# Recognition of a Bacterial Dehydratase-Like Domain by a Nanobody

The target is a bacterial phosphomevalonate dehydratase small subunit-like domain-containing protein. Each chain is numbered sequentially from its first residue.

Target sequence: MRQGILKGRGLNGGIATGEALVVKPINFFGAYMQGILSGKLSHIEDSKHDLYGKSLEGKILVFPFSIGSLAGGVSLLEAIIQGVGPKAIINTKTDGVLLAGPVFARVFYGIEVPVVDSLDGDPMKIIRNGDRLTVDGGRGTVRVHQRE

Starting nanobody: QVQLQESGGGLVMTGGSLRLSCAVSGRTDSVVAMAWFRQAPGKEREFVSGMYLKTGRTYSADSVKDRFTISRDKTKNTVYLQMNSLKPEDTAVYYCAAADSLKAYRPFAPENFAYWGQGTQVTVSS

Predicted complex (target, then binder):
């Protein structure tokens, strides 16, 4: 049986169940720059990222930390508002500028994107692409569902 | 609880216009978004147009975005749907809905909306 529950710090509330997407650090401004200029976001546009050309829509995104841009949080917010962003976020450590995106989504739009970090097991080693997860941002828990 | 009552439906000729109203009452302080949905006979309920109430930001389905406009009168606690250039394929029961929270994936999916009106019939004739 796989380890069922990781416990850590809940940074933004909500509960989401979905498919894990485990990736290296993301620059969210770089990821969405052309879509921001045009007003319509869709896919990751950062050609140096392994998700280049892929959509985050409906995924539970697992990455160690964000990189690059002070505009990253608002870029993530816009993806969430447009319905093309992740439904939950799991980090090793969450940057406050990035966290502003999910928090503003909740406060100003009523959109819940749970965020959990500082888990008692390394999510980058325990969670694999395609794993089904339940993230509880209020409790700070991540359930990794059995694939059997 | 939140109660929603639609009005303004009816029969209209192709190319005509209608304005639907949705009166909102009850515990409205928790509502974060409102939307219009429609359901034609034999079809699934589909999203038409929606609004995030704190910011006033709107979003409409591609099929109607050039013809339908959602708006709100805060002083009357009423949300409207202005429908212009109506087509026979717009014939449906139109529902007003309210949400007190939204999931990040597909914020305007019907599953996110806890409160629904009874619907108002719009019929567009040739």

Every structure and every binding outcome described here was computed by a model; none was measured.

## CDR3 beside the target's 110–112 loop

The first variant carried three CDR3 substitutions, L102M, K103L and Y105L. For this binder, they were predicted to hinder binding severely, so the starting design remained the current lead. There, L102 formed backbone H-bonds with the target's G110 and E112 and packed on its I111. K103 made a salt bridge with target E112, and Y105 lay against target E57 and G58. The variant's own contacts could not be modelled reliably. Leucine at 105 may have suited the site poorly because it offers no polar group near acidic E57, but the three effects were not separated.

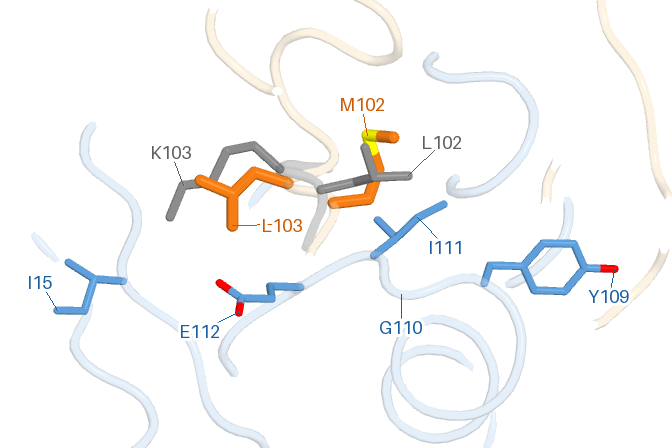
L102M and K103L, laid onto the starting design's pose near the target's G110, I111 and E112, with old side chains gray, new ones orange and target residues blue. The close-ups each come from a single predicted structure, whose polar contacts are dashed; some don't hold up in repeat predictions, and the text doesn't count them.

Once Y52V in CDR2 was combined with S101N and L102H in CDR3, the interaction with the target was predicted to be greatly undermined, and the lead was unchanged. In the lead, the Y52 side chain H-bonded to the backbone of target I81 and packed on I81, Y109 and I111, while S101 only grazed target G110 and E112. No dependable placement emerged for the variant. Valine is smaller than tyrosine and has no ring, so it probably covered less of that target surface.

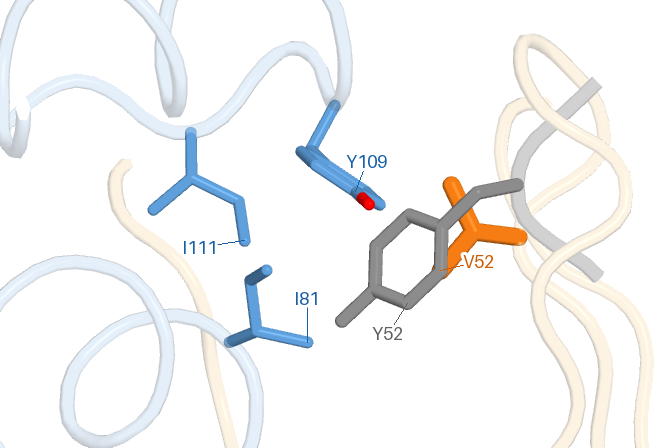
Y52V beside the target's I81, Y109 and I111.

## CDR2 over the target's 107–111 segment

Upon K54F, T55W, Y105S and P107G, the complex was predicted to form far less readily, and the starting design was kept. Its K54 side chain H-bonded to the backbone of target V107 and packed on F108; T55 touched target F108 and Y109, and P107 in CDR3 rested on target G83 and I111. The variant's pose was too uncertain to show what replaced these contacts. Tryptophan is much bulkier than threonine and may not have fitted at 55, though any of the four changes could have contributed.

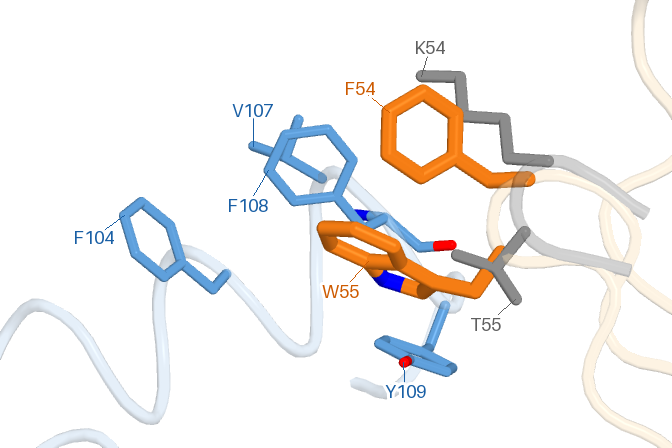
K54F and T55W, laid onto the starting design's pose near the target's V107, F108 and Y109.

The next variant joined Y52F to S101N and L102H. Its effect on binding was predicted to be detrimental, and it was not carried forward. It differed from the earlier Y52V variant only at position 52, yet the predicted loss was smaller with phenylalanine than with valine. That comparison favors an aromatic ring at 52, at least in this company. The pose was again unreliable, so the contacts do not explain the remaining loss.

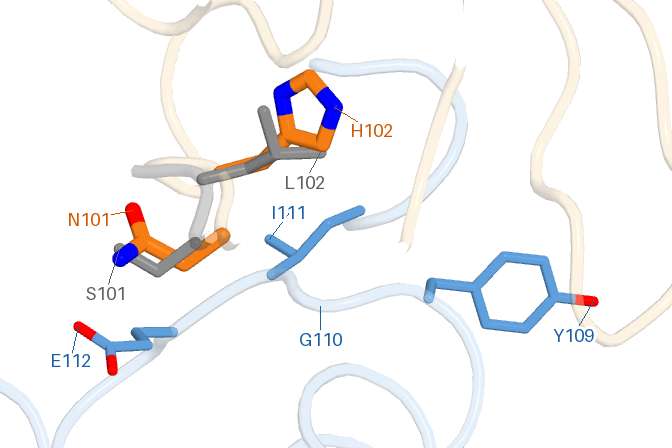
S101N and L102H near the target's G110, I111 and E112.

For this binder, Y52F together with Y105Q was predicted to help binding, and the pair became the current lead. F52 gave up tyrosine's H-bond to the I81 backbone but still packed on target I81, Y109 and I111. Q105 kept contact with target G58 and lost E57. A ring without a hydroxyl probably suits the hydrophobic side chains of I81 and I111, although the share owed to Q105 is unknown.

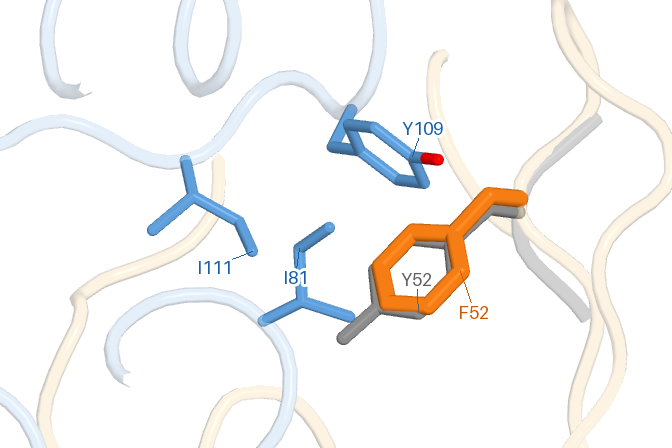
Y52F beside the target's I81, Y109 and I111.

Once K54I, Y59H and D100L were made, the interaction with the target was predicted to be strengthened, and this variant took over as the lead. I54 lost lysine's H-bond to the V107 backbone but stayed packed on target F108, where a compact hydrophobic side chain is a plausible match. Neither residue 59 in CDR2 nor residue 100 in CDR3 had a steady target contact before or after, so their contributions cannot be read from the interface. Nearby, S101 gained packing on target E112.

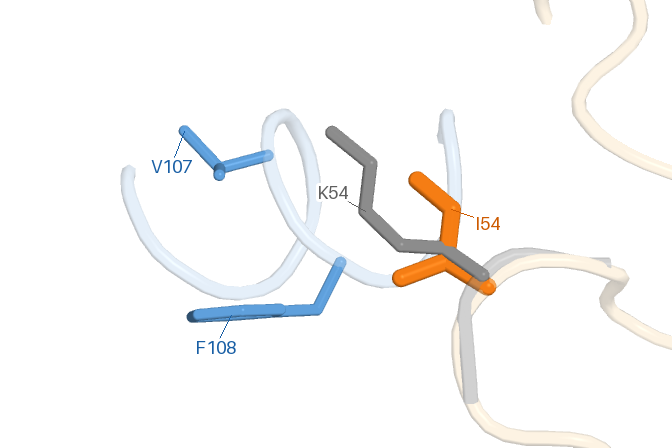
K54I near the target's V107 and F108.

Upon F52Y, I54K, L100A and Q105Y, the complex was predicted to form less readily, and the current lead stood. Y52 and K54 recovered their side-chain H-bonds to the backbones of target I81 and V107, and Y105 reached target E57, G58 and K87. Meanwhile S101 lost its packing on target E112, and K103 lost a side-chain H-bond to the backbone of target I15. The recovered H-bonds may not have repaid the cost of taking polar groups out of water.

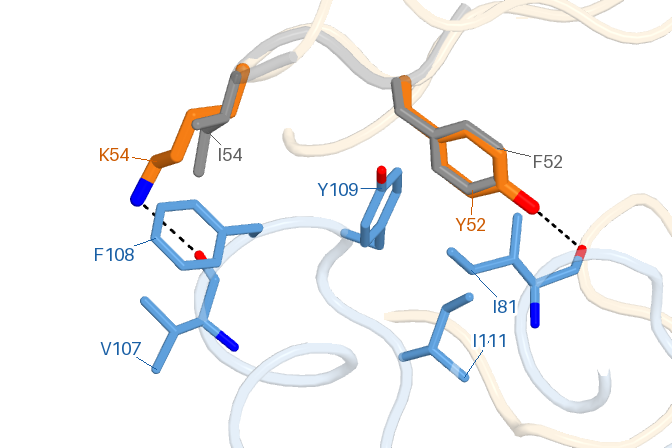
F52Y and I54K beside the target's I81, V107, F108, Y109 and I111.

## The target's E78–I81 helix and its 110–112 loop

The effect of F52W, R57Y and L102N on binding was predicted to be strongly detrimental, leaving the lead in place. In that lead, CDR2 residue R57 formed a salt bridge with target E78 and packed on target I81 and Y109, while L102 kept its backbone H-bonds and packed on both G110 and I111. No trustworthy contacts were available for the variant. Tyrosine carries no positive charge to pair with acidic E78, which may explain part of the loss.

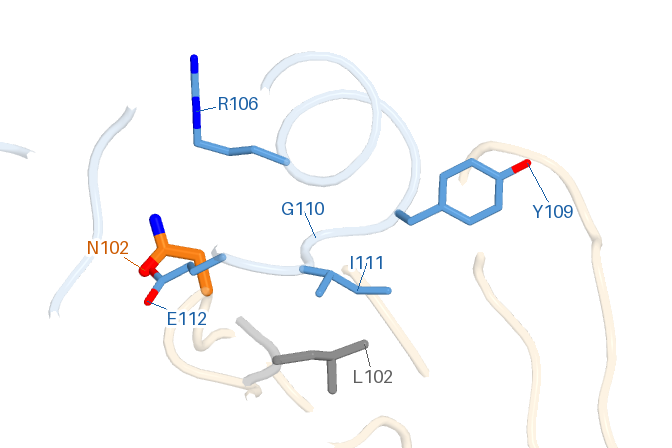
L102N, laid onto the earlier design's pose near the target's G110, I111 and E112.

For this binder, R57K with L102I was predicted to hinder binding, and neither substitution was retained. K57 preserved the salt bridge with target E78 and the contact with Y109 but lost I81. I102 preserved its backbone H-bonds and its packing on I111 but lost G110. S101 also left target E112, and A104 left target K87. Lysine's slimmer side chain probably covers less surface than arginine's, even with the charge conserved.

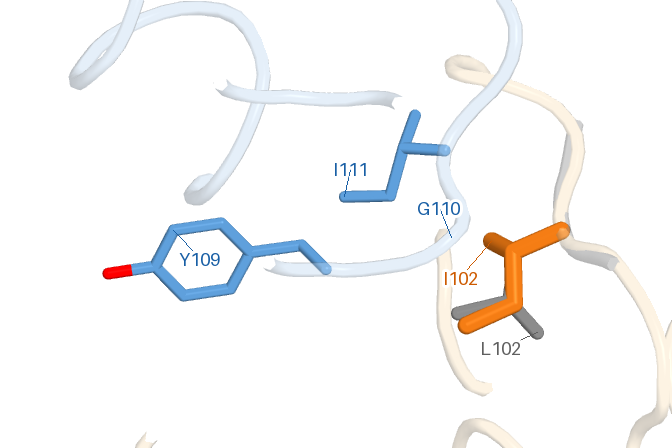
L102I near the target's G110 and I111.

## CDR3 near the target's E57 and G83

Once T55V, R106Y, A109S and A114D were introduced, the interaction with the target was predicted to be strengthened, and the variant became the current lead. V55 held the same contacts with target F108 and Y109. Where R106 had only brushed target E57 and G83, Y106 packed on both and H-bonded to E57. Q105 gained packing on E57 and an H-bond to the G58 backbone. K103 lost its salt bridge with target E112 and its H-bond to I15, though it still packed on E112; S101 lost its packing there. Tyrosine's ring and hydroxyl offer a likely reason for the gain at 106, but S109 and D114 had no steady contacts to explain any effect.

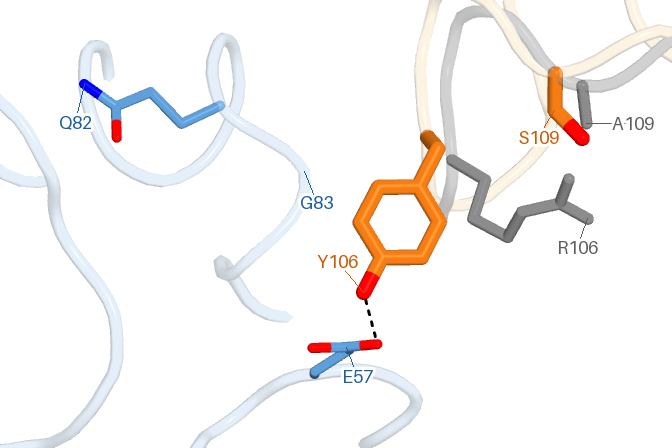
R106Y and A109S near the target's E57, Q82 and G83.

Upon F52Y, V55T and Y106R, the complex was predicted to form less readily, so the lead was retained. Y52 and T55 touched the same target residues as their predecessors, but R106 lost the H-bond and firm packing of Y106. Q105 also lost E57, and L102 lost G110. The salt bridge between K103 and target E112 returned, and A104 regained K87. The weaker contacts of R106 are the likeliest source of the loss, though not an isolated one.

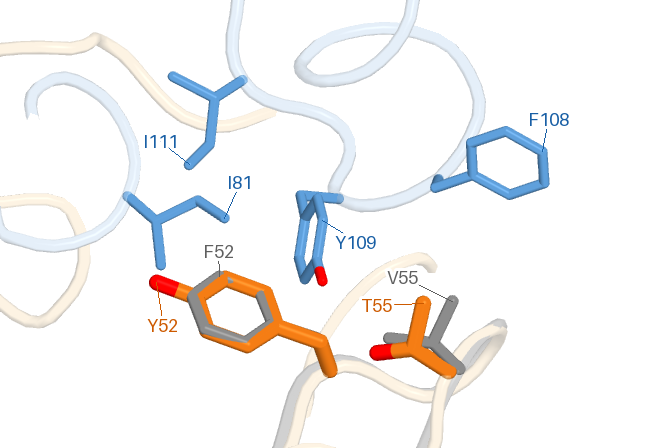
F52Y and V55T beside the target's I81, F108, Y109 and I111.

## CDR2 and CDR3 across the shared surface

The effect of F52L, I54E, L102V and K103A was predicted to be strongly detrimental, and the current lead was unchanged. The substitutions replaced the ring at 52, the hydrophobic contact with target F108, the leucine beside G110 and I111, and the lysine packed on E112. The resulting interface was not predicted with confidence. Glutamate's negative charge was probably a poor partner for hydrophobic F108, but blame cannot be divided among the four.

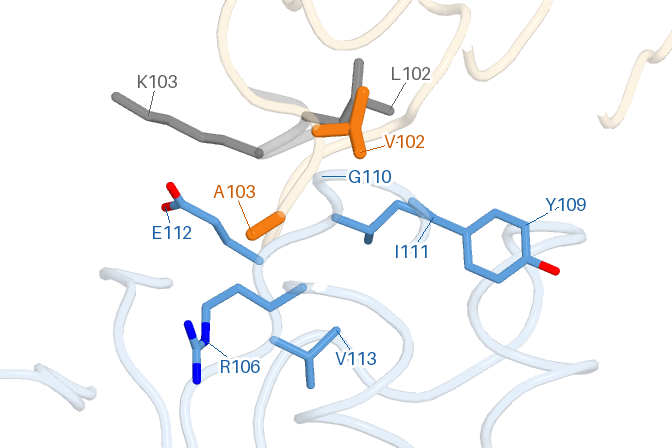
L102V and K103A, laid onto the earlier design's pose near the target's G110, I111 and E112.

For this binder, R57P, S101I and Y106N were predicted to hinder binding severely, and none was carried forward. The lead's R57 paired with target E78, S101 made only marginal contact with G110 and E112, and Y106 engaged E57 and G83. The variant's replacement contacts remained unresolved. Proline cannot supply the positive charge that faced E78, a plausible contributor to the loss.

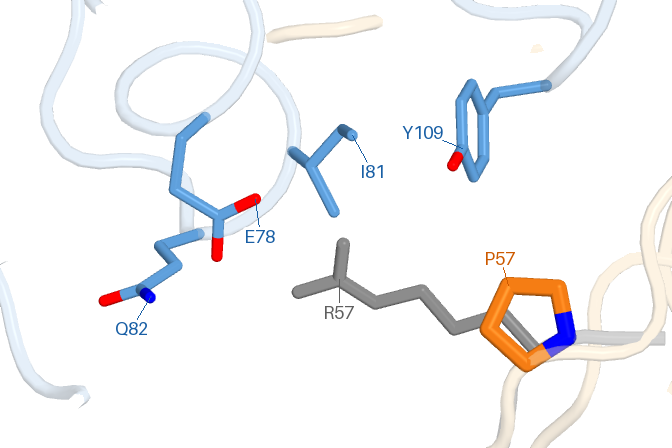
R57P, laid onto the earlier design's pose near the target's E78, I81 and Y109.

Once F52Y and L102F were made, the interaction with the target was predicted to be greatly undermined, and the lead was kept. F102 retained the backbone H-bonds to target G110 and E112 and the packing on G110 and I111. Y52 lost I81, K103 lost E112, and Q105 exchanged its packing on G83 and its H-bond to the G85 backbone for contact with K87. Phenylalanine's extra bulk at 102 may have disturbed its neighbors, but these contacts do not fully explain so large a drop.

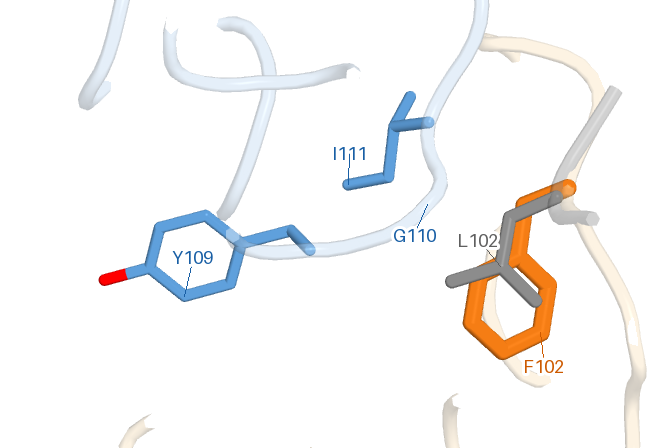
L102F near the target's Y109, G110 and I111.

Upon R57I and S101K, the complex was predicted to form far less readily, and the current lead held its place. The pose was too uncertain to assign new contacts. Isoleucine is uncharged and could not replace arginine's salt bridge with target E78, a likely factor, although the effect of lysine at 101 was not separated.

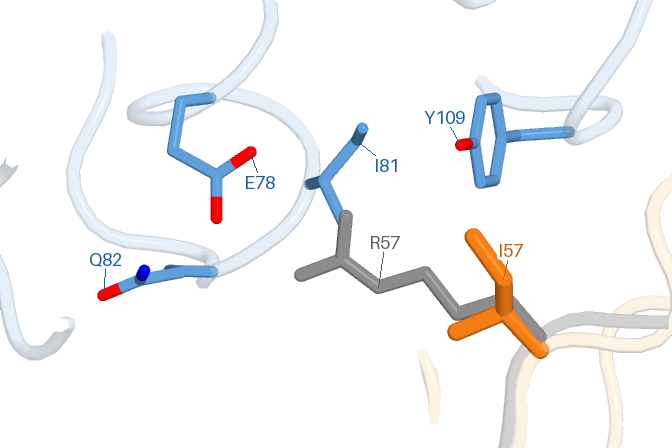
R57I near the target's E78, I81 and Y109.

## The complete interface

The best design overall was the lead established by T55V, R106Y, A109S and A114D, which also carried Y52F, K54I, Y59H, D100L and Y105Q. It was predicted to bind far better than the starting nanobody.

Best design: QVQLQESGGGLVMTGGSLRLSCAVSGRTDSVVAMAWFRQAPGKEREFVSGMFLIVGRTHSADSVKDRFTISRDKTKNTVYLQMNSLKPEDTAVYYCAAALSLKAQYPFSPENFDYWGQGTQVTVSS

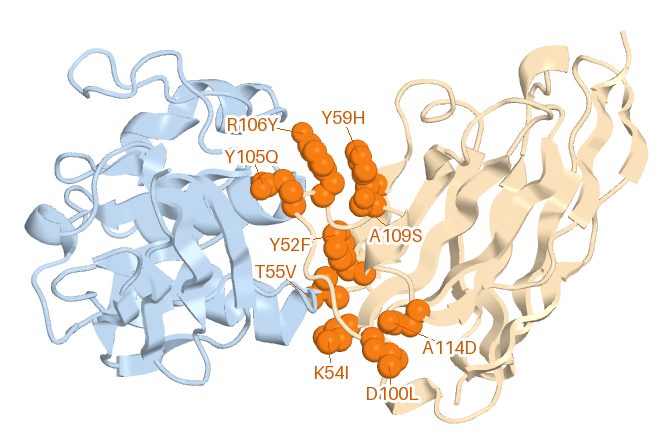
The whole complex, with the target pale blue, the binder pale orange and the side chains that differ from the starting design shown as orange spheres.

## What this target wants from a binder

The predictions favor a hydrophobic CDR2 face with one positive charge. At 52, phenylalanine against target I81, Y109 and I111 was the preferred choice; valine did worse than phenylalanine in otherwise identical variants. At 54, compact isoleucine suited F108, while glutamate and phenylalanine appeared only in losing combinations. Small valine was favored at 55, and tryptophan looked risky. Arginine at 57 combined a salt bridge to E78 with packing on I81 and Y109, and every replacement tried there accompanied a predicted loss.

In CDR3, the predictions favor leucine at 102, with backbone H-bonds to G110 and E112; keeping those bonds did not rescue isoleucine or phenylalanine. Glutamine at 105 and tyrosine at 106 suited the polar surface around E57, G58 and G83. The salt bridge from K103 to E112 seemed dispensable, since the best design lacked it. P107 is best kept provisionally, as glycine was tried only alongside other changes.

The predictions advise against removing the charge at 57, shrinking the ring at 52 or altering L102. Most substitutions were tested together, so these preferences remain provisional.